Interviewer: The target is a 4Fe-4S Wbl-type domain-containing protein from Streptosporangiaceae: MLTTSDLAQVLFTSPVQPSDDLSPDKIRTAIDDRLCSCDGDTAVCAAFVAQEAGDHPESFARRMRWALNAVTAAYQAAV

The starting nanobody, numbered sequentially along its chain, is: QVQLQESGGGLVQPGGSLRLSCAASGRISEDGAMSWFRQAPGKEREFVATAFGDEDVGFYADSVQGRFTVSRDNAKNTVYLQMNSLKPEDTAVYYCAITTDDGLGYYLTYWGQGTQVTVSS

Predicted starting complex, target first:
């Protein structure tokens, strides 16, 4: 089962922008689409995340905070 | 102004464990990222782990995944790094970093002075 951290990393690497017109369904779809492009392997999907955290800490923090919030909103109600 | 103080570094044998602490003072938004980086001699500083929020949600470099655990205590403005199964290649100066809103909506990164971790076979 994917954790919140796993889902946020997948979303982080997707083309979705915080400024897009987003709903929980669109967030879940973006994550599913991203996972499909890397055969469901979150490590493959999220390989870029650690490099971005190292190279651009401010950009990483801003986008990951957004991604965590978006995942929480999109998946919390599904429980 | 954010001030950071790392502690917990030292000399340990391969396979051993250490726990690093980083206490932060000053203005920090609760939405900030508290991270660990490390730099070995002659190498660029590299990301190790980041903690966000109250749920102990952590992000890790591949080289430490499964061995290191990051956590934070928001009440104390402190981040911890539990390092298990240490290897000689983990030898480095470990830096605490906080990336947070500067009060004007702009994210800035504040760095500690570093703590030496040495894993010697």
């Amino acid at each position: 089962m994917l954790t919140t951290s796993d889902l946020a990393q997948v979303l982080f690497t997707s083309p979705v922008q915080p400024s897009d017109d987003l709903s929980p369904d669109k967030i879940r779809t973006a994550i599913d689409d991203r996972l499909c492009s890397c055969d469901g392997d979150t490590a493959v999907c999220a390989a870029f995340v650690a490099q971005e955290a190292g190279d651009h800490p401010e950009s990483f923090a801003r986008r990951m905070r957004w991604a965590l919030n978006a995942v929480t909103a999109a998946y919390q109600a599904a429980v | 102004q954010v001030q950071l103080q790392e502690s917990g570094g030292g000399l340990v044998q391969p396979g051993g464990s250490l726990r690093l602490s980083c206490a932060a003072s000053g203005r920090i938004s609760e939405d900030g990222a508290m991270s660990w980086f490390r730099q070995a001699p002659g190498k660029e500083r590299e990301f190790v782990a980041t903690a966000f929020g109250d749920e102990d949600v952590g992000f890790y470099a591949d080289s430490v995944q499964g061995r290191f655990t990051v956590s934070r205590d928001n009440a104390k403005n402190t981040v911890y790094l539990q390092m298990n199964s240490l290897k000689p290649e983990d030898t480095a100066v470990y830096y605490c970093a906080i990336t947070t809103d500067d009060g004007l909506g702009y994210y800035l990164t504040y760095w500690g002075q570093g703590t030496q971790v040495t894993v010697s076979s």

Where do they meet?

Designer: On a helical surface. Binder F52 and F59, in CDR2, cover a hydrophobic patch around target F60, M64 and L68. In CDR3, Y107 lies against target E58, A61 and R62, and T109 hydrogen-bonds to that glutamate. All structures and binding outcomes here are computed predictions, not measurements.

Interviewer: Which binds more strongly, the starting nanobody or a candidate with E30→D, F52→W and F59→V?

Designer: Neither; they are predicted to be equivalent, so the start stays. W52 gains target Q9 but loses A61 and R65, while the smaller V59 shifts to target V49 and A50. Binder G58 loses its backbone hydrogen bond to target S5, but new salt bridges from binder D31 and D101 to target R65 may compensate.

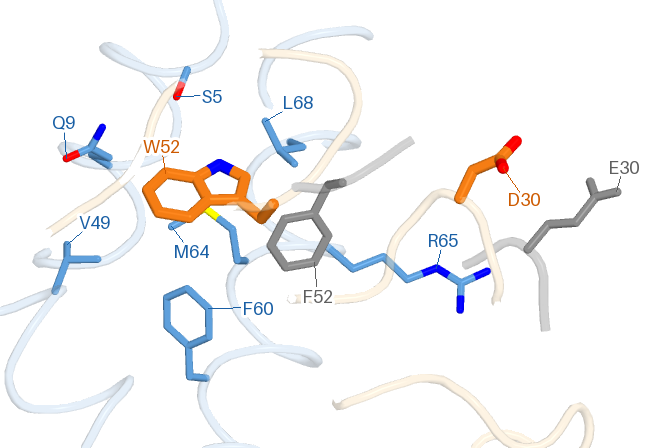
F52→W and E30→D, old side chains gray and new ones orange, with target residues including F60, M64 and R65 in blue. Only one of the repeated predictions is pictured each time, with dashes for its possible hydrogen bonds; the text goes by what most predictions agree on, which may be fewer bonds.

Interviewer: Would G53→I with L108→W give me a better binder?

Designer: No, an equivalent one is predicted, so neither swap is kept. Despite their added bulk, these residues still only graze target R65 and E58, respectively. Binder E55 gains a salt bridge to R65, without evident benefit.

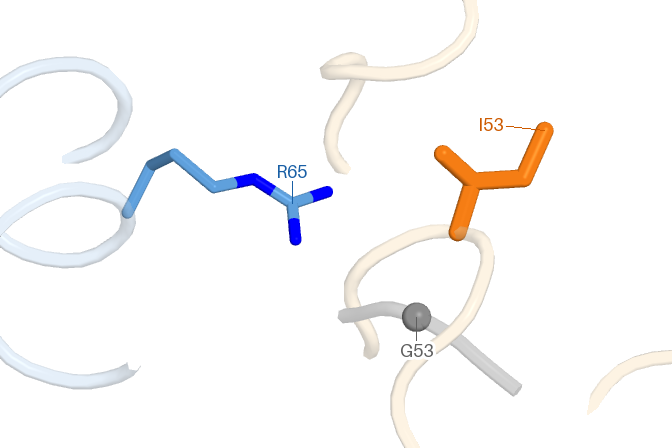
G53→I beside target R65.

Interviewer: Assume G103→D and L108→Y are introduced. Does binding drop?

Designer: No, it's predicted to rise, making this the best design so far. Position 103 has no lasting target contact before or after, and Y108 only brushes target E58, as leucine does. The contacts don't explain the gain.

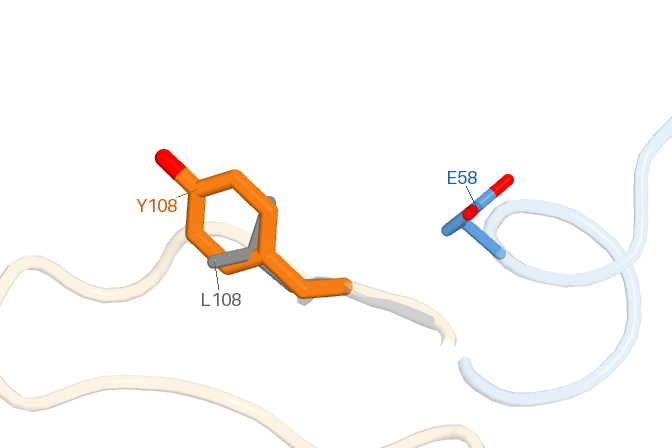
L108→Y beside target E58.

Interviewer: Which way does binding move with F52→P and Y108→W?

Designer: Sharply downward in the prediction, with no reliable bound arrangement. Proline removes a ring touching target F60, A61, M64, R65 and L68, and constrains the backbone. It is the likelier cause, since tryptophan at 108 is tolerated in an earlier candidate.

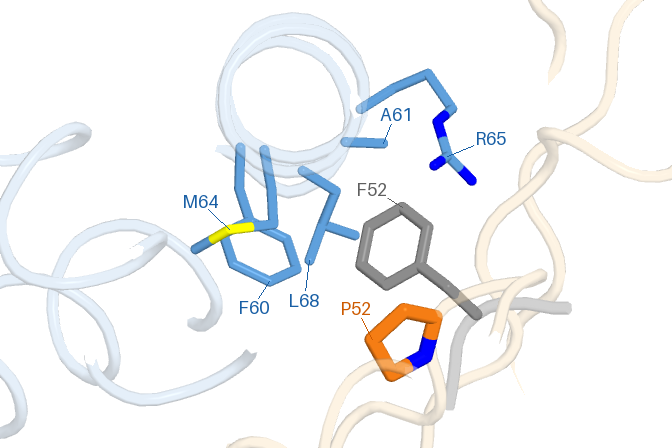
F52→P overlaid on the earlier design's pose, with target F60, A61, M64, R65 and L68.

Interviewer: Any penalty from D31→H, F59→V, Y108→H and T109→A?

Designer: Yes, a predicted penalty. The histidines change little in their contacts, but V59 leaves the hydrophobic patch, and A109 touches target E58 without threonine's hydrogen bonds. Also lost are binder G58's bond to target S5 and a salt bridge that binder D54 makes to target R65 in the best design so far.

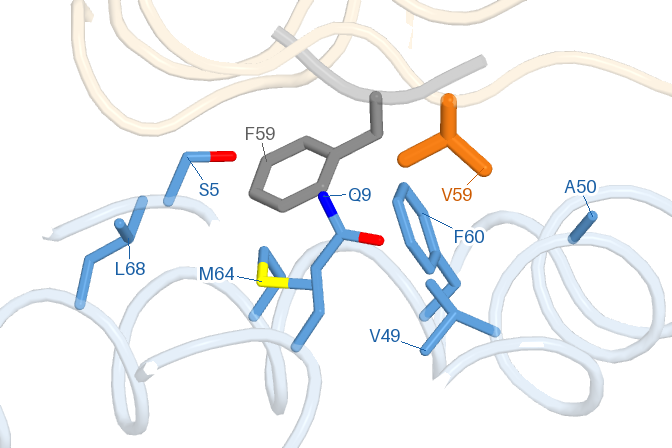
F59→V with target residues including V49, A50, M64 and L68.

Interviewer: How does a candidate with D56→E, Y107→W and T109→D rank against the best design so far?

Designer: Its predicted binding is far weaker, and it can't be placed with confidence. Binder D56 only skims target S5, whereas Y107 and T109 both engage target E58. Aspartate at 109 may repel that glutamate, though no swap is isolated.

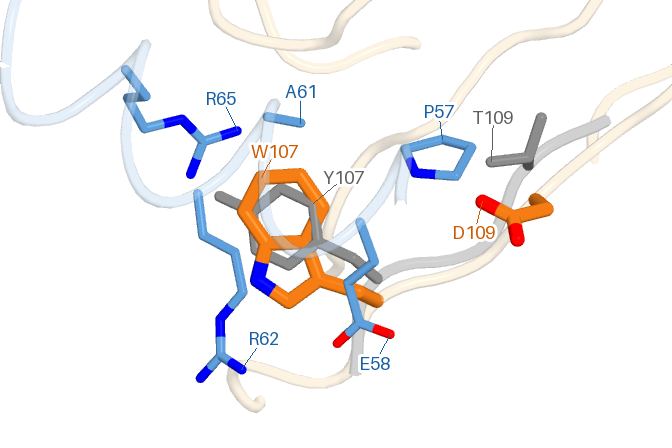
Y107→W and T109→D with target P57, E58, A61, R62 and R65.

Interviewer: Would ordering F52→I with V57→P get me a better binder?

Designer: No, a far worse one is expected. I52 keeps target F60 and M64 but loses A61, R65 and L68, and P57 gives up valine's contact with L68. The binder's D54 salt bridge and G58 hydrogen bond go too. Isoleucine may lack the ring's reach, and proline may distort the loop.

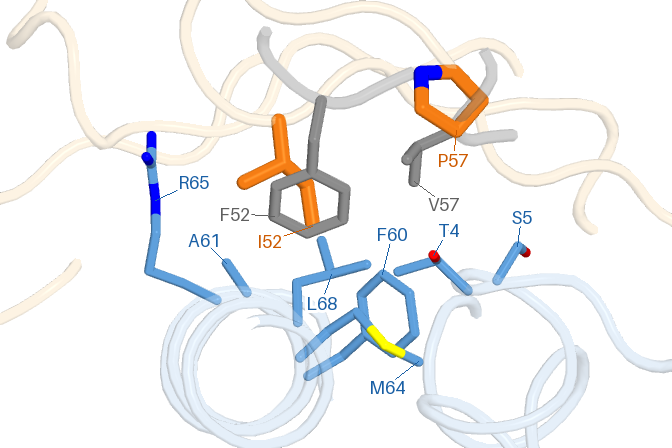
F52→I and V57→P with target residues including S5, F60, M64 and L68.

Interviewer: Suppose E30→L, F59→Y and Y107→E go in. Is binding predicted to fall?

Designer: Yes, steeply, and no trustworthy complex emerges. Binder E30 is peripheral, but Y59 adds a hydroxyl at a largely hydrophobic contact, and E107 replaces a ring with negative charge near target E58. Either could be responsible.

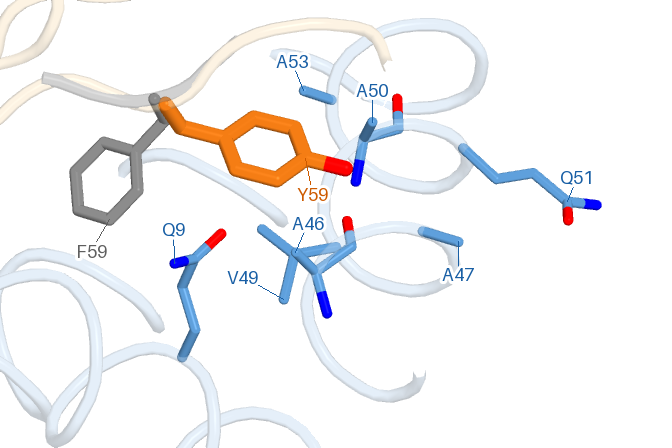
F59→Y overlaid on the earlier design's pose, with target residues including Q9, V49 and A50.

Interviewer: What direction does binding take with F52→Y and T109→H?

Designer: Far downward, as modelled, leaving the binder's placement uncertain. The patch may not accommodate tyrosine's hydroxyl, or the bulkier histidine may disrupt threonine's hydrogen bonds to target E58.

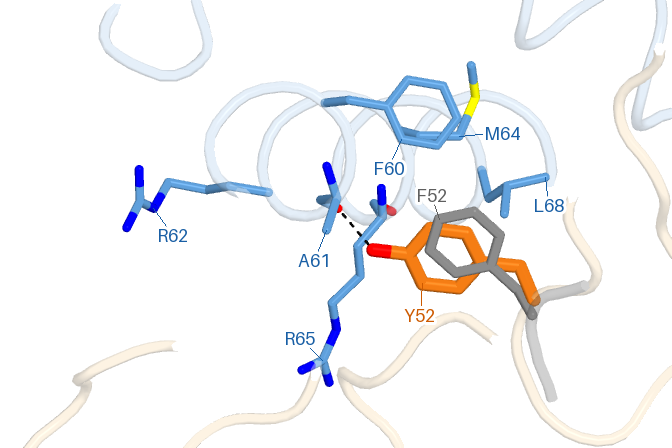
F52→Y with target residues including F60, M64 and R65.

Interviewer: Is there a binding cost to D31→E, G53→S and Y106→N?

Designer: None; a gain is predicted, and all three carry forward. E31 still rests on target R65, S53 now grazes it, and position 106 remains without steady contact. Binder V57 gains contact with target T4. These small adjustments may help, but no single swap can take the credit.

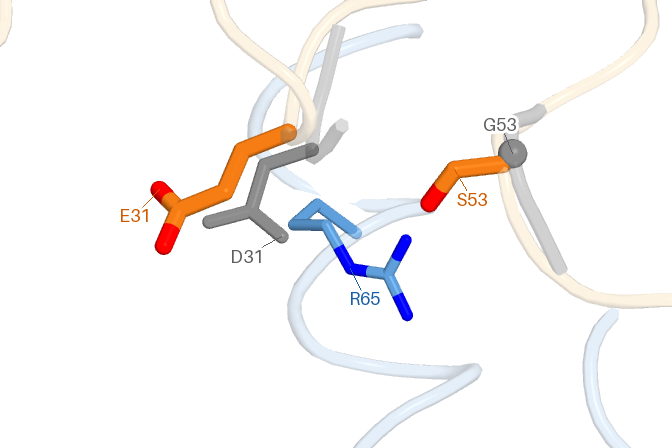
D31→E and G53→S beside target R65.

Interviewer: Which binds more strongly, that design or one adding F52→Y, D54→N, F59→L and T99→Y?

Designer: The best design so far, by a wide predicted margin; the candidate has no dependable fit. Both rings on the hydrophobic patch change, N54 lacks the charge to pair with target R65, and Y99 may crowd target E58 and A61, where threonine fits.

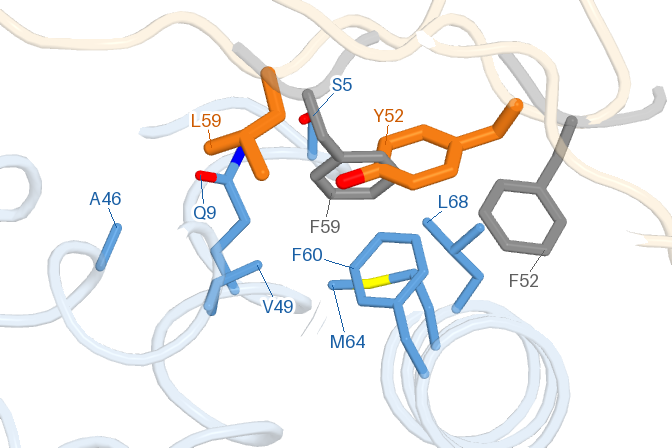
F59→L and F52→Y with target residues including Q9, F60, M64 and L68.

Interviewer: Would G32→S, E55→P, T100→D and L104→S improve on what I have?

Designer: Yes, binding is predicted to improve, and this becomes the best design so far. None of these positions holds a steady target contact before or after. An effect on loop shape is possible, but the contacts offer no explanation.

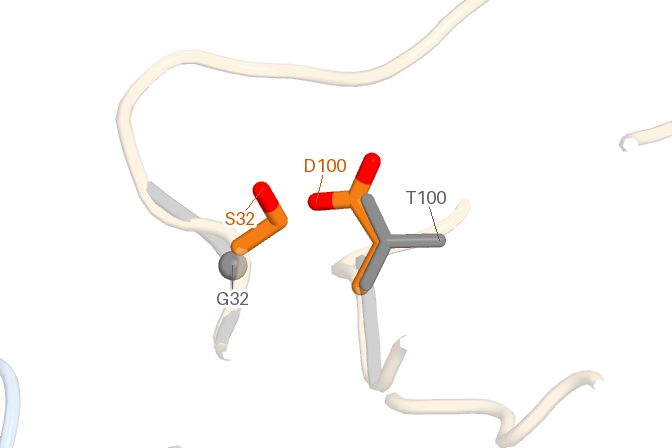
G32→S and T100→D, with no target residue close enough to draw.

Interviewer: With T99→G, G105→F and T109→L, is binding expected to drop?

Designer: Yes, a large drop is predicted. G99 loses threonine's packing against target E58 and A61, and L109 loses the hydrogen bonds to E58. F105 finds no lasting contact, and binder Y107 slips off target R62. CDR3 seems to lose much of its grip.

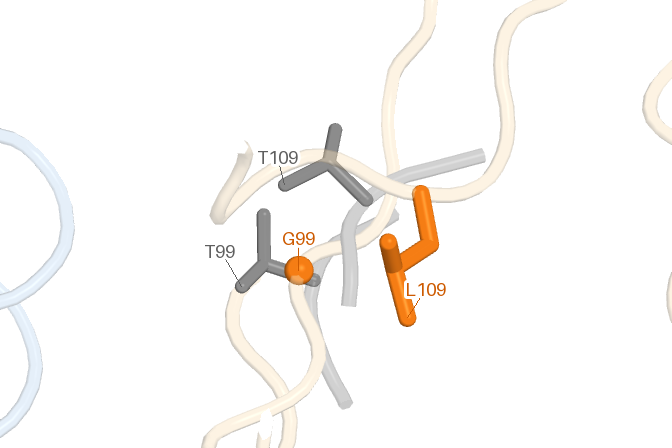
T109→L and T99→G, the old binder overlaid on the new pose, with no target residue close enough to draw.

Interviewer: Which way does binding go with D54→Y, D56→L, F59→L and Y108→S?

Designer: Steeply down, by prediction. Y54 trades the salt bridge with target R65 for a backbone hydrogen bond, and L59 gains target F60 but loses S5 and L68. Binder F52 leaves target R65, and binder V57 leaves target T4. New contacts from binder S53 and P55 apparently don't compensate.

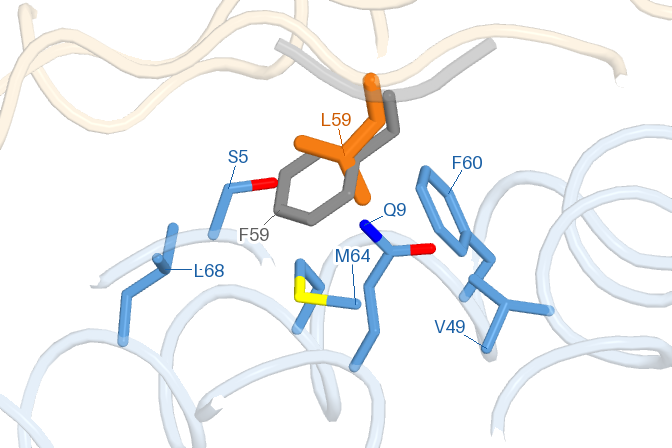
F59→L with target S5, Q9, V49, F60, M64 and L68.

Interviewer: Any penalty from F59→S, Y107→W and Y108→F?

Designer: Yes, computed binding is weaker. W107 and F108 keep their predecessors' contacts, which points toward S59: it hydrogen-bonds to target Q9 but gives up the ring's packing, including on M64 and L68. Binder F52 and V57 again lose target R65 and T4, respectively.

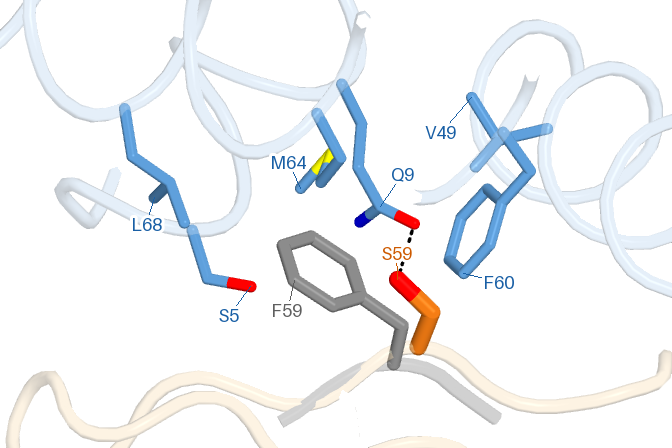
F59→S with target residues including Q9, M64 and L68.

Interviewer: Rank T50→P, D54→N and F59→S against the best design so far.

Designer: The candidate is predicted to be far weaker, with no convincing bound position. It removes the charge facing target R65 and a ring covering M64 and L68, while proline may distort the strand where binder T50 meets target F60.

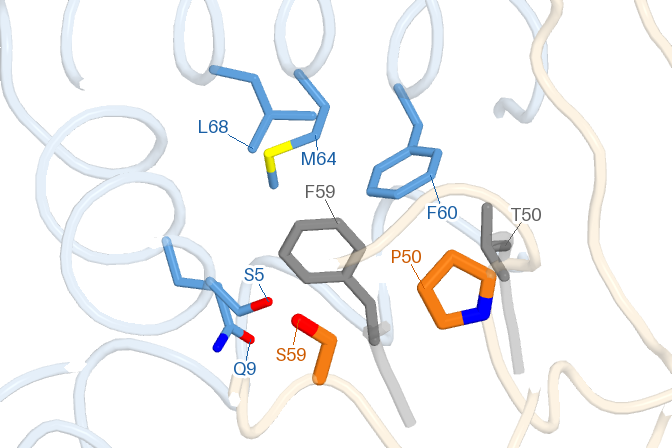
F59→S and T50→P overlaid on the earlier design's pose, with target S5, Q9, F60, M64 and L68.

Interviewer: Would E30→V, E31→D, D56→S and Y107→D give a better binder?

Designer: No, a worse one is predicted. D107 forms salt bridges with target R62 and R65, and D31 adds a backbone hydrogen bond to R65. But the ring's packing on target A61 and R62 disappears, as does binder D54's salt bridge. The new charge pairs seem not to repay those losses.

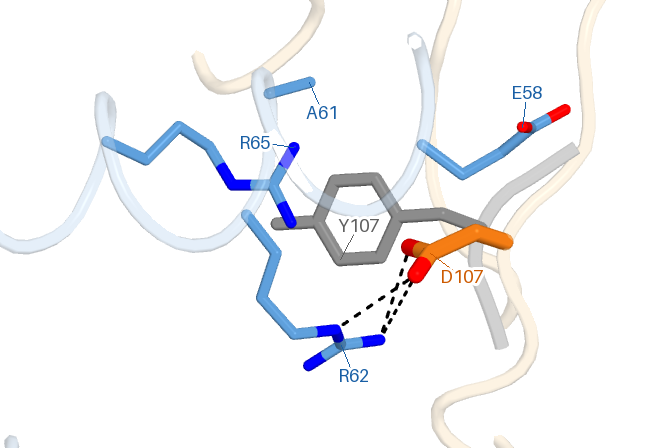
Y107→D with target E58, A61, R62 and R65.

Interviewer: Which design comes out best overall?

Designer: The one carrying D31→E, G32→S, G53→S, E55→P, T100→D, G103→D, L104→S, Y106→N and L108→Y. It has a confidently modelled interface and is predicted to bind far better than the start: QVQLQESGGGLVQPGGSLRLSCAASGRISEESAMSWFRQAPGKEREFVATAFSDPDVGFYADSVQGRFTVSRDNAKNTVYLQMNSLKPEDTAVYYCAITDDDDSGNYYTYWGQGTQVTVSS

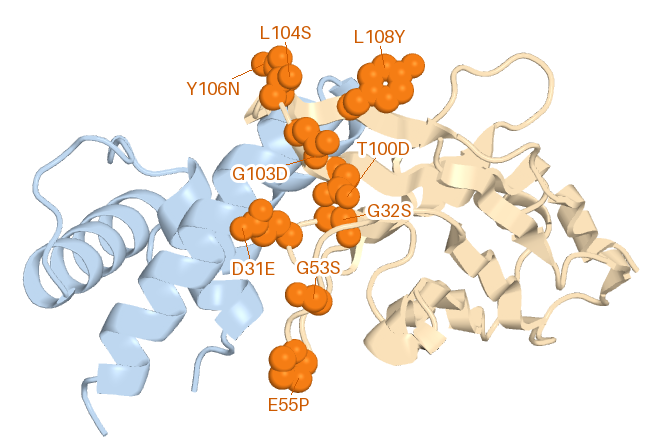
The final complex, target pale blue and binder pale orange, with side chains that differ from the start as orange spheres.

Interviewer: So what does this target want from a binder?

Designer: The predictions favor phenylalanines at binder 52 and 59 over the patch formed by target F60, M64 and L68, aspartate at 54 pairing with target R65, and G58's backbone bonding to target S5. Around target E58, they favor a small threonine at binder 99, a tyrosine ring at 107 and a hydrogen-bonding threonine at 109.

The predicted gains come from swaps at the rim or away from the target, mostly to polar residues, that leave this core intact. Candidates that shrink the rings, replace T109, or put proline at 50, 52 or 57 fare worse, except that V59 is tolerated in the candidate with W52. Because the swaps come in groups, each position's preference remains an inference.